# Minibinder variants against Staphylococcus aureus ribosomal protein uL6

This site on uL6, a protein of the large ribosomal subunit, poses a mixed chemical problem. Its glycine-containing loops expose backbone beside valine, proline and tyrosine side chains, while lysine, arginine and glutamine lie nearby. A binder must cover nonpolar surface without stranding polar groups.

Target sequence: MSRVGKKIIDIPSDVTVTFDGNHVTVKGPKGELSRTLNERMTFKQEENTIEVVRPSDSKEDRTNHGTTRALLNNMVQGVSQGYVKVLELVGVGYRAQMQGKDLILNVGYSHPVEIKAEENITFSVEKNTVVKVEGISKEQVGALASNIRSVRPPEPYKGKGIRYQGEYVRRKEGKTGK

Starting binder, 70 residues: DEEERRYYQKRLKKMTKKQLYRLQHIYFQRYEVLEAGAENASEAEKREMKFLKMQFDLIFDTLEEIQKAQ

Here is the predicted structure of the unmutated complex.
């Protein structure tokens, strides 16, 4: 994707951002995240905005500038709105269920697959075939959702497996009644 | 048909969690064989697929009950 269109990050009133050099802590209604950002970047903080400032127009600094803006924006959004990834189980008899906080997947193997809930992660299941992964860290939610999908990725013939909601799955064998 | 479901439900409820997962796996293997030939499935094969779909539902329900009792 092209560059992010905004240079300035808007900070919601219920979110607090604190810098100690390049170490940032972001607090909001859903929790707190912290991270050390790229050392070449500096930060210009106003009342309700933050600007990430790069030291040069070099390709490296432009790339790191964009990455740093995205990381910071993700932290702000995470502690304020949170992140959700939705997965679907496709296949006759494929089912998901909760076991306490943990997720149990029955997707055609000789055994169930257990996915442990991590700190700041909530699993939920709808109709035994839709799994939601929620949390405040975009990276954590993304990684865990990817891990769940990898248990049984969608196959190209019948589309059986675990996929992201809305994921295009290339299909083969173009007989009627696919 | 409802009577058939009750019959199998009673049998499944007597099984352990491990036995249920083993049975489910056997049914998954059989279903995949039938599904591969579904375009030319006989009436007997169509009935067997319907039977297996029912079994998946019953096994899942039984496993869920075991989880809740823990």
């Amino acid at each position: 994707m092209s560059r992010v269109g905004k240079k300035i990050i808007d900070i919601p009133s219920d979110v607090t951002v604190t810098f100690d050099g390049n170490h940032v802590t972001v607090k909001g209604p859903k929790g707190e995240l912290s991270r050390t950002l790229n050392e070449r970047m500096t930060f210009k903080q106003e009342e309700n905005t933050i600007e990430v400032v790069r030291p040069s127009d070099s390709k490296e600094d432009r790339t790191n500038h964009g990455t740093t803006r995205a990381l910071l924006n993700n932290m702000v959004q995470g502690v304020s709105q949170g992140y959700v990834k939705v997965l679907e189980l496709v296949g006759v008899g494929y089912r998901a269920q909760m076991q306490g906080k943990d997720l149990i997947l029955n997707v055609g193997y000789s055994h169930p697959v257990e996915i442990k809930a991590e700190e700041n992660i909530t699993f939920s299941v709808e109709k035994n075939t839709v799994v939601k992964v929620e949390g405040i860290s975009k990276e954590q939610v993304g990684a865990l959702a990817s891990n769940i999908r990898s248990v049984r990725p969608p196959e190209p013939y019948k589309g059986k497996g675990i996929r992201y909601q809305g994921e295009y799955v290339r299909r083969k064998e173009g007989k009627t009644g696919k | 048909d409802e009577e058939e479901r009750r019959y199998y439900q009673k049998r499944l409820k007597k099984m352990t969690k491990k036995q249920l997962y083993r049975l489910q796996h056997i049914y998954f293997q059989r279903y995949e064989v039938l599904e591969a030939g579904a375009e030319n499935a006989s009436e007997a094969e169509k009935r067997e697929m319907k039977f297996l779909k029912m079994q998946f539902d019953l096994i899942f329900d039984t496993l869920e009950e075991i989880q809740k009792a823990q």

All structures and shifts in binding described here come from computation, not measurement. Each variant alters the working design, the best binder up to that point.

1. With Q to M at position 55, binding is expected to stay level with the starting design. Neither side chain at this helix 3 position makes lasting contact with the target. A salt bridge appears between binder E32 and target R152 without evident benefit, and Q55 stays.

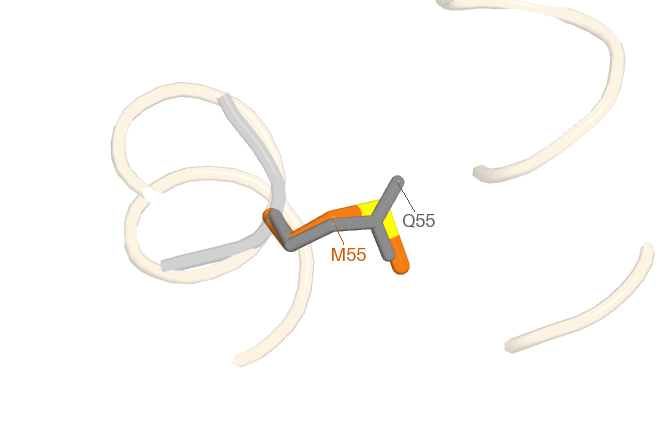
Q to M at position 55, with the old side chain gray and the new one orange; target residues, blue in close-ups, are too distant to appear. Throughout, dashed lines are the polar contacts of just the one model drawn; the discussion ignores those that don't recur across predictions.

2. The binder bearing D to W at position 57 is predicted to engage the target less tightly than the working design. On helix 3, D57 forms a salt bridge with target R95, whereas tryptophan finds no steady partner. Losing the charge pair probably outweighs the contacts gained elsewhere, and D57 stays.

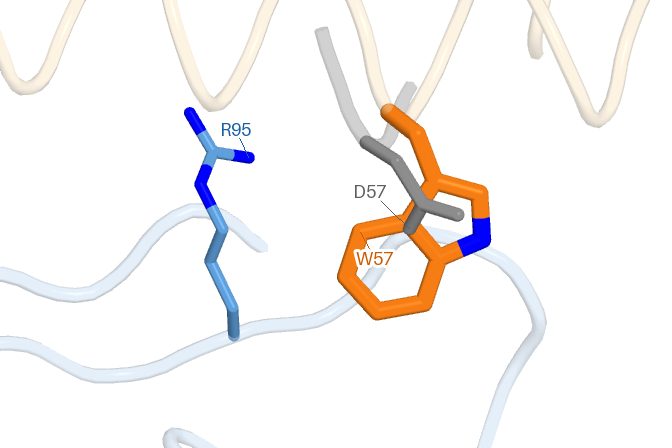
D to W at position 57, beside target R95.

3. A variant with H to L at position 25, Y to W at position 31 and E to Q at position 39 is predicted to stick far worse than the working design. On helix 2, H25 lies against target Y109 and S110, and Y31 against target V92; binder loop residue E39 only grazes target T176. The variant cannot be placed reliably on the target, so the loss cannot be apportioned. All three changes are dropped.

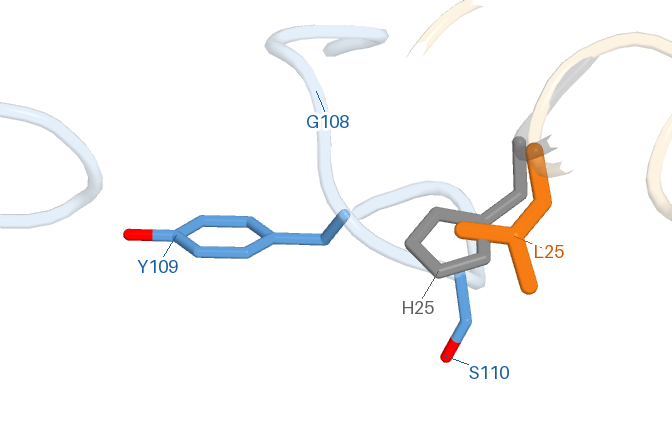
H to L at position 25, with target G108, Y109 and S110.

4. With H to L at position 25 alone, binding is expected to decrease. Leucine cannot reproduce histidine's hydrogen bond to the target S110 backbone and offers no flat ring to target Y109. Either loss could matter, although the variant's bound position is uncertain. H25 stays.

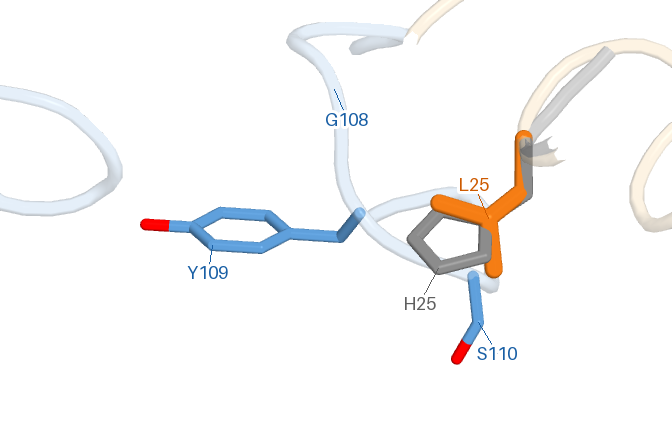
H to L at position 25 as a single change, with target G108, Y109 and S110.

5. The binder bearing F to T at position 28 is modelled to engage far less tightly. From helix 2, F28 covers target G93, Y94 and G108, where glycines let a ring approach the backbone. No dependable complex emerges, but small, polar threonine probably leaves this surface uncovered. F28 stays.

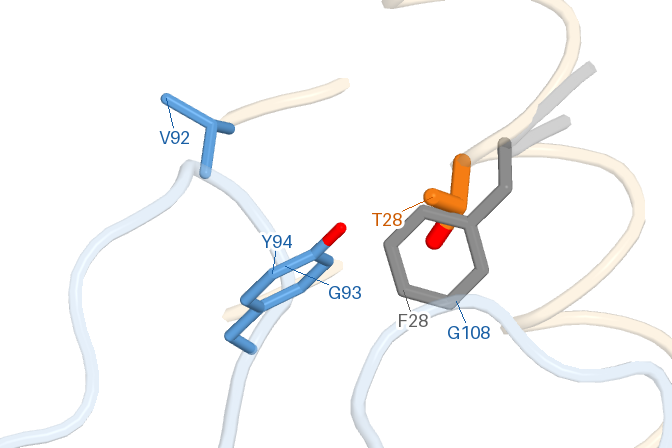
F to T at position 28, with target V92, G93, Y94 and G108.

6. A variant with E to D at position 32 and Q to I at position 67 is predicted to stick far better. On helix 2, the shorter acid keeps the salt bridge to target K160. Near the end of helix 3, isoleucine trades a hydrogen bond to target Q99 for packing against target Q97 and Q99. Either change could contribute, and both enter the working design.

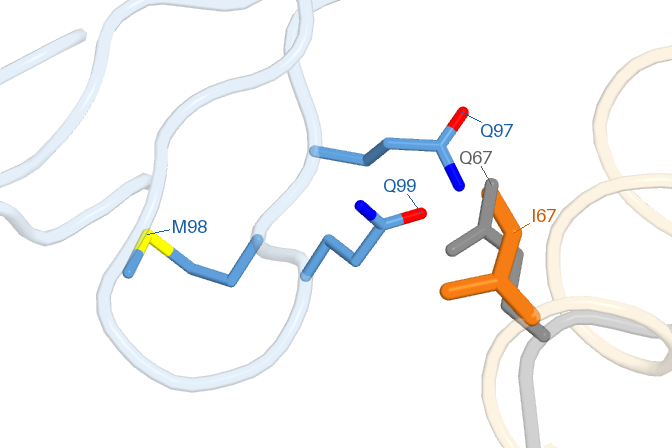
Q to I at position 67, with target Q97, M98 and Q99.

7. With F to Q at position 28 and F to H at position 60, binding is expected to fall sharply. F28 covers the target's glycine loops, while F60, on helix 3, rests against target R95, Q97 and N128. More polar side chains plausibly weaken both patches, but no reliable placement confirms this. Both phenylalanines stay.

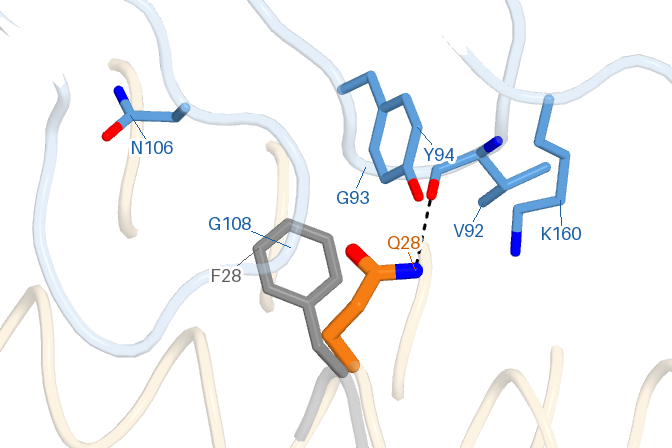
F to Q at position 28, with target residues including G93, Y94 and G108.

8. The binder bearing Q to Y at position 24 is predicted to engage more tightly. Glutamine, on helix 2, only brushes target N106. Tyrosine lies against target N106 and G108 and hydrogen-bonds to the backbone of both and of G93. A ring tipped with a hydroxyl seems well suited to this exposed backbone. Binder H25 also shifts its hydrogen bond from target S110 to G108. Y24 is carried forward.

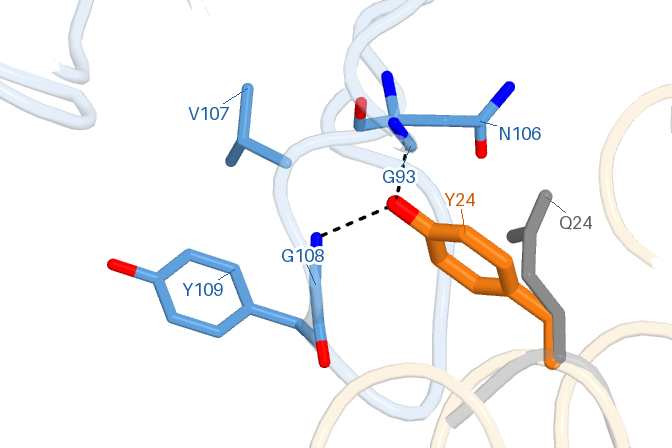
Q to Y at position 24, with target G93 and N106 through Y109.

9. A variant with R to K at position 11, Y to Q at position 24 and K to E at position 53 is predicted to stick worse. Position 11, on helix 1, stays clear of the target, while position 53, on helix 3, largely loses contact with target V92. Removing Y24's backbone hydrogen bonds is the likeliest cause, given variant 8. None of the changes is kept.

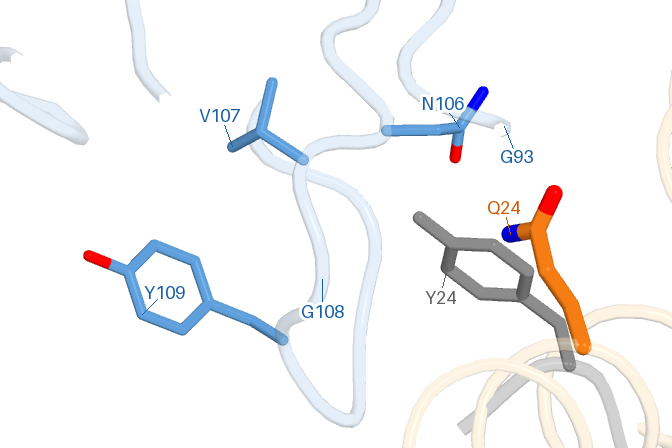
Y to Q at position 24, with target G93 and N106 through Y109.

10. With E to S at position 64, binding is expected to stay level. Both side chains merely skim target Q97 from helix 3, so little seems to depend on length or charge here. E64 stays.

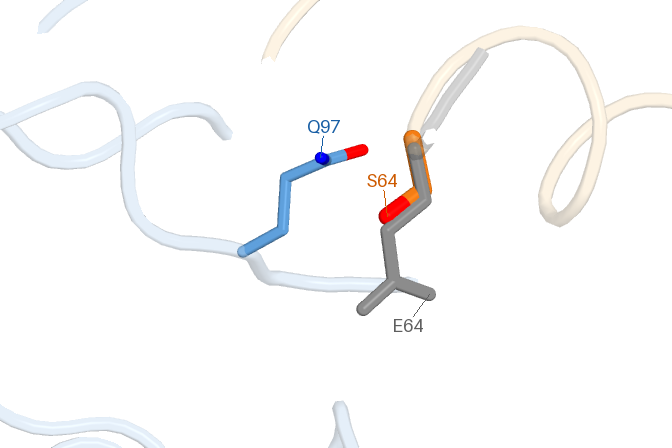
E to S at position 64, beside target Q97.

11. The binder bearing G to N at position 37, K to E at position 53 and I to A at position 67 is modelled to engage about as tightly as the working design. N37, on helix 2, adds a hydrogen bond to target K175, while E53 scarcely reaches target V92 and A67 loses target Q99. These effects may cancel, or each may be small. The working design is unchanged.

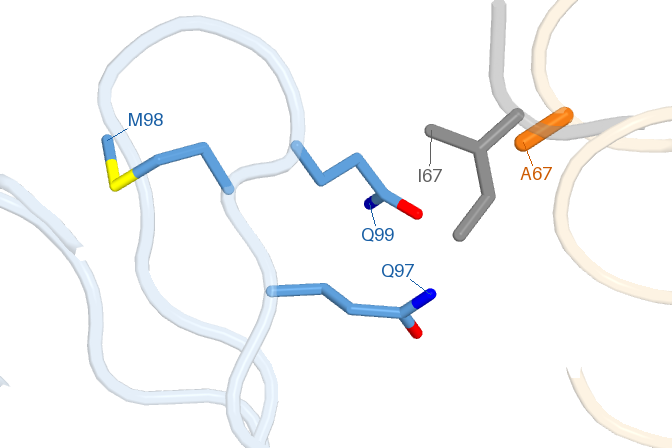
I to A at position 67, with target Q97, M98 and Q99.

12. A variant with D to E at position 32 and I to Q at position 67 is predicted to stick about as well as the working design. E32 still pairs with target K160, and Q67 touches target Q99 while hydrogen-bonding to the target M98 backbone. This reverses variant 6 without forfeiting its large gain. The presence of binder Y24 may matter, but the contacts do not explain the difference. D32 and I67 stay.

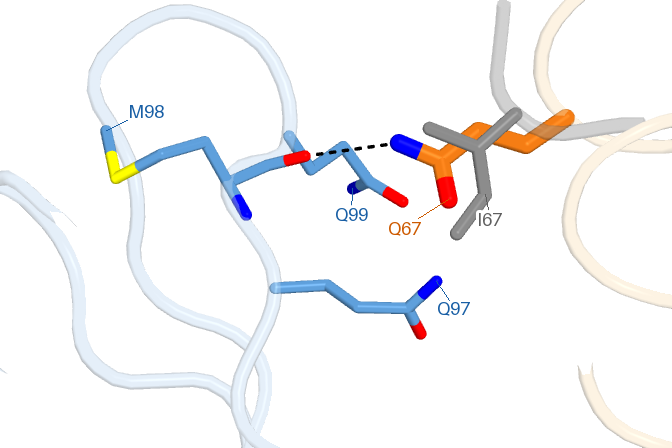
I to Q at position 67, with target Q97, M98 and Q99.

13. With D to E at position 61 and I to L at position 67, binding is expected to remain level. Position 61, on helix 3, loses a salt bridge to target R95, while leucine lies against target Q97 and Q99. That bridge may be dispensable, or offset by new contacts. Neither change is kept.

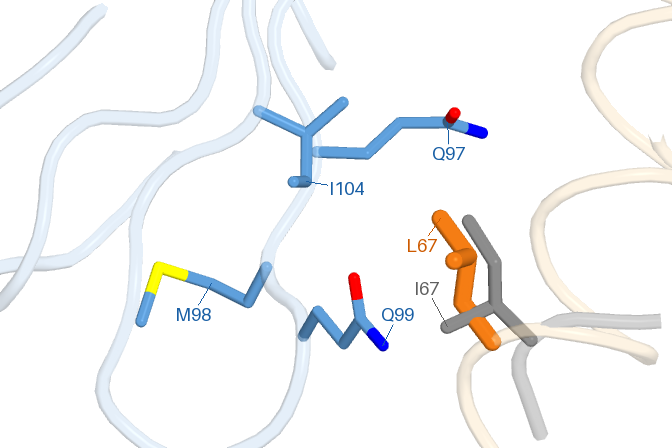
I to L at position 67, with target Q97, M98, Q99 and I104.

14. The binder bearing Y to F at position 21 is predicted to engage less tightly. On helix 2, tyrosine meets target H111 and P112, whereas phenylalanine retains only P112. The hydroxyl appears useful, though other variants lose the H111 contact without penalty, so the explanation is incomplete. Y21 stays.

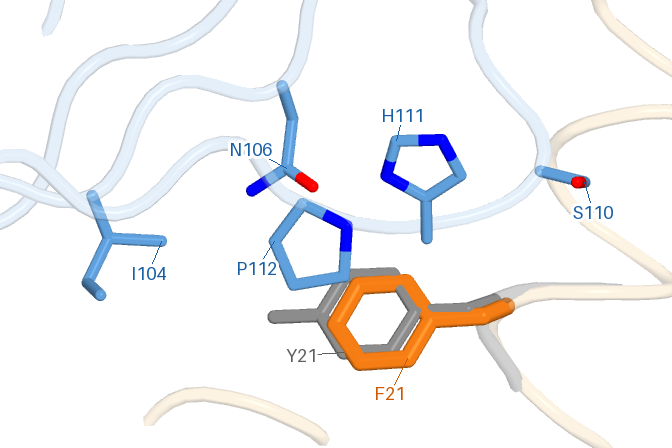
Y to F at position 21, with target residues including N106, H111 and P112.

15. A variant with Y to Q at position 24 and H to Y at position 25 is predicted to stick about as well as the working design. Q24 gives up the backbone hydrogen bonds, and Y25 keeps histidine's packing against target Y109 and S110 without its hydrogen bond. Since Q24 alone is less favorable than Y24, the larger ring at 25 probably compensates. The pair is not adopted.

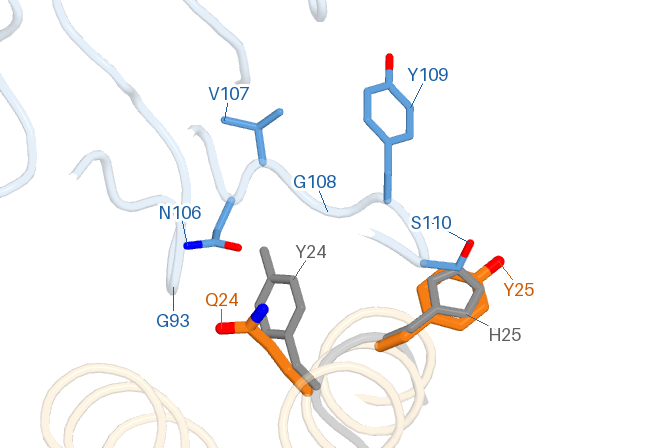
Y to Q at position 24 and H to Y at position 25, with target G93 and N106 through S110.

16. With R to K at position 11, H to Y at position 25 and K to E at position 53, binding is expected to increase slightly. Y25 replaces a hydrogen bond to target G108 with packing across G108, Y109 and S110. K11 has no lasting contact, and E53 hardly meets target V92. Broader ring coverage is a plausible cause, although it is not isolated. All three changes are carried forward.

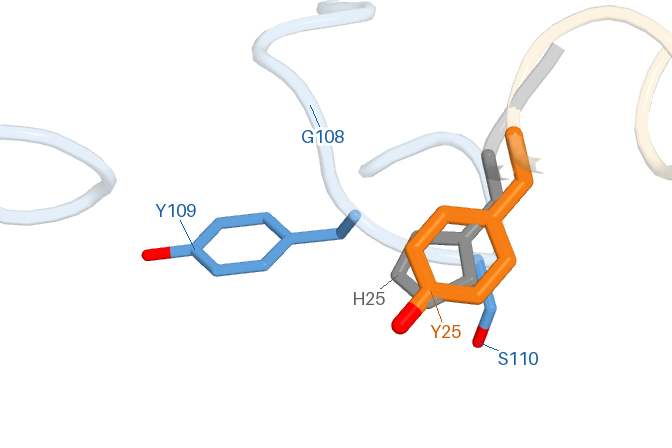
H to Y at position 25, with target G108, Y109 and S110.

17. The binder bearing Y to H at position 25, I to L at position 67 and K to A at position 68 is modelled to engage less tightly. H25 regains its hydrogen bond to target G108 but loses the packing there. L67 reaches target Q97 and Q99, and position 68, on helix 3, stays out of contact. Because L67 is tolerated in variant 13, suspicion falls mainly on losing Y25. The changes are dropped.

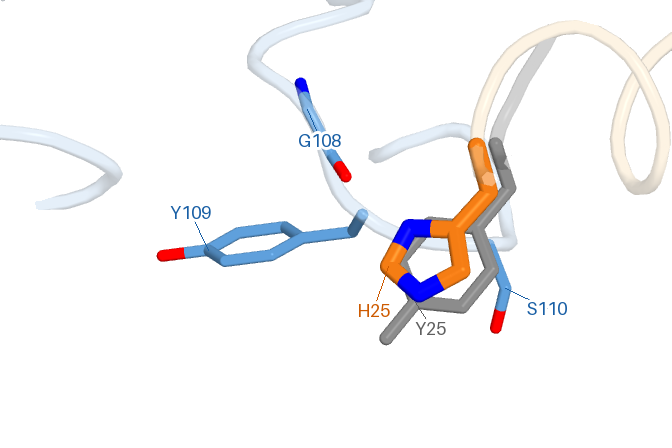
Y to H at position 25, with target G108, Y109 and S110.

18. A variant with L to H at position 12 and Y to Q at position 24 is predicted to stick about as well as the working design. Position 12, on helix 1, has no steady partner either way. Q24 loses the hydrogen bonds to target G93 and G108, so the contacts do not readily explain the result. Binder Y25 may cushion the loss, as suggested by variant 15. Neither change is kept.

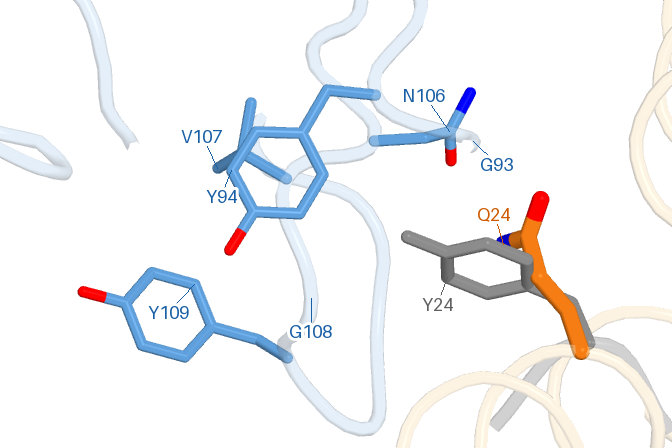
Y to Q at position 24, with target G93, Y94 and N106 through Y109.

The best design overall is variant 16, which differs from the start by K11, Y24, Y25, D32, E53 and I67. It is predicted to bind far better than the start, with a confidently modelled interface.

Final sequence: DEEERRYYQKKLKKMTKKQLYRLYYIYFQRYDVLEAGAENASEAEKREMKFLEMQFDLIFDTLEEIIKAQ

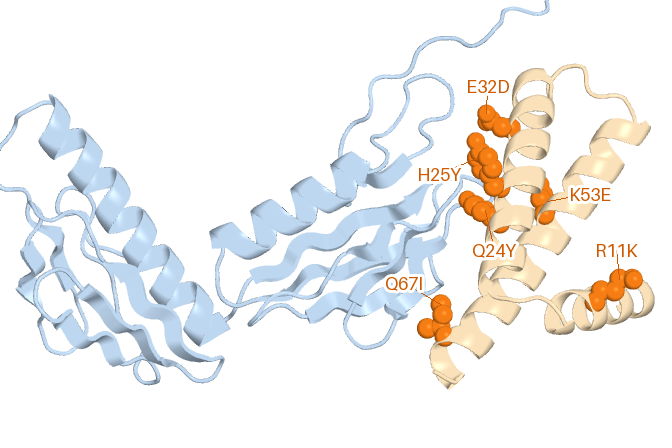
The final complex, with the target pale blue, the binder pale orange and side chains that differ from the start as orange spheres.

For this target, the predictions favor aromatic side chains along helix 2: tyrosine at 21 against target P112, tyrosines at 24 and 25 along the target's G108 loop, and phenylalanine at 28 over target Y94 and G108. The advantage of Y24 is clear beside H25 but not evident beside Y25. Binder Y31 and F56 cover target V92, and F60 lies against target R95, although none of these three is tested alone.

Around this core, the favored design places aspartate at 57 opposite target R95, and acids at 32 and 35 opposite target K160. With Y24 present, position 32 accepts either acid and position 67 several side chains; positions 55 and 64 also tolerate the changes tried. The predictions argue against leucine at 25, small or polar replacements at 28, tryptophan in place of the acid at 57, and removing the hydroxyl at 21.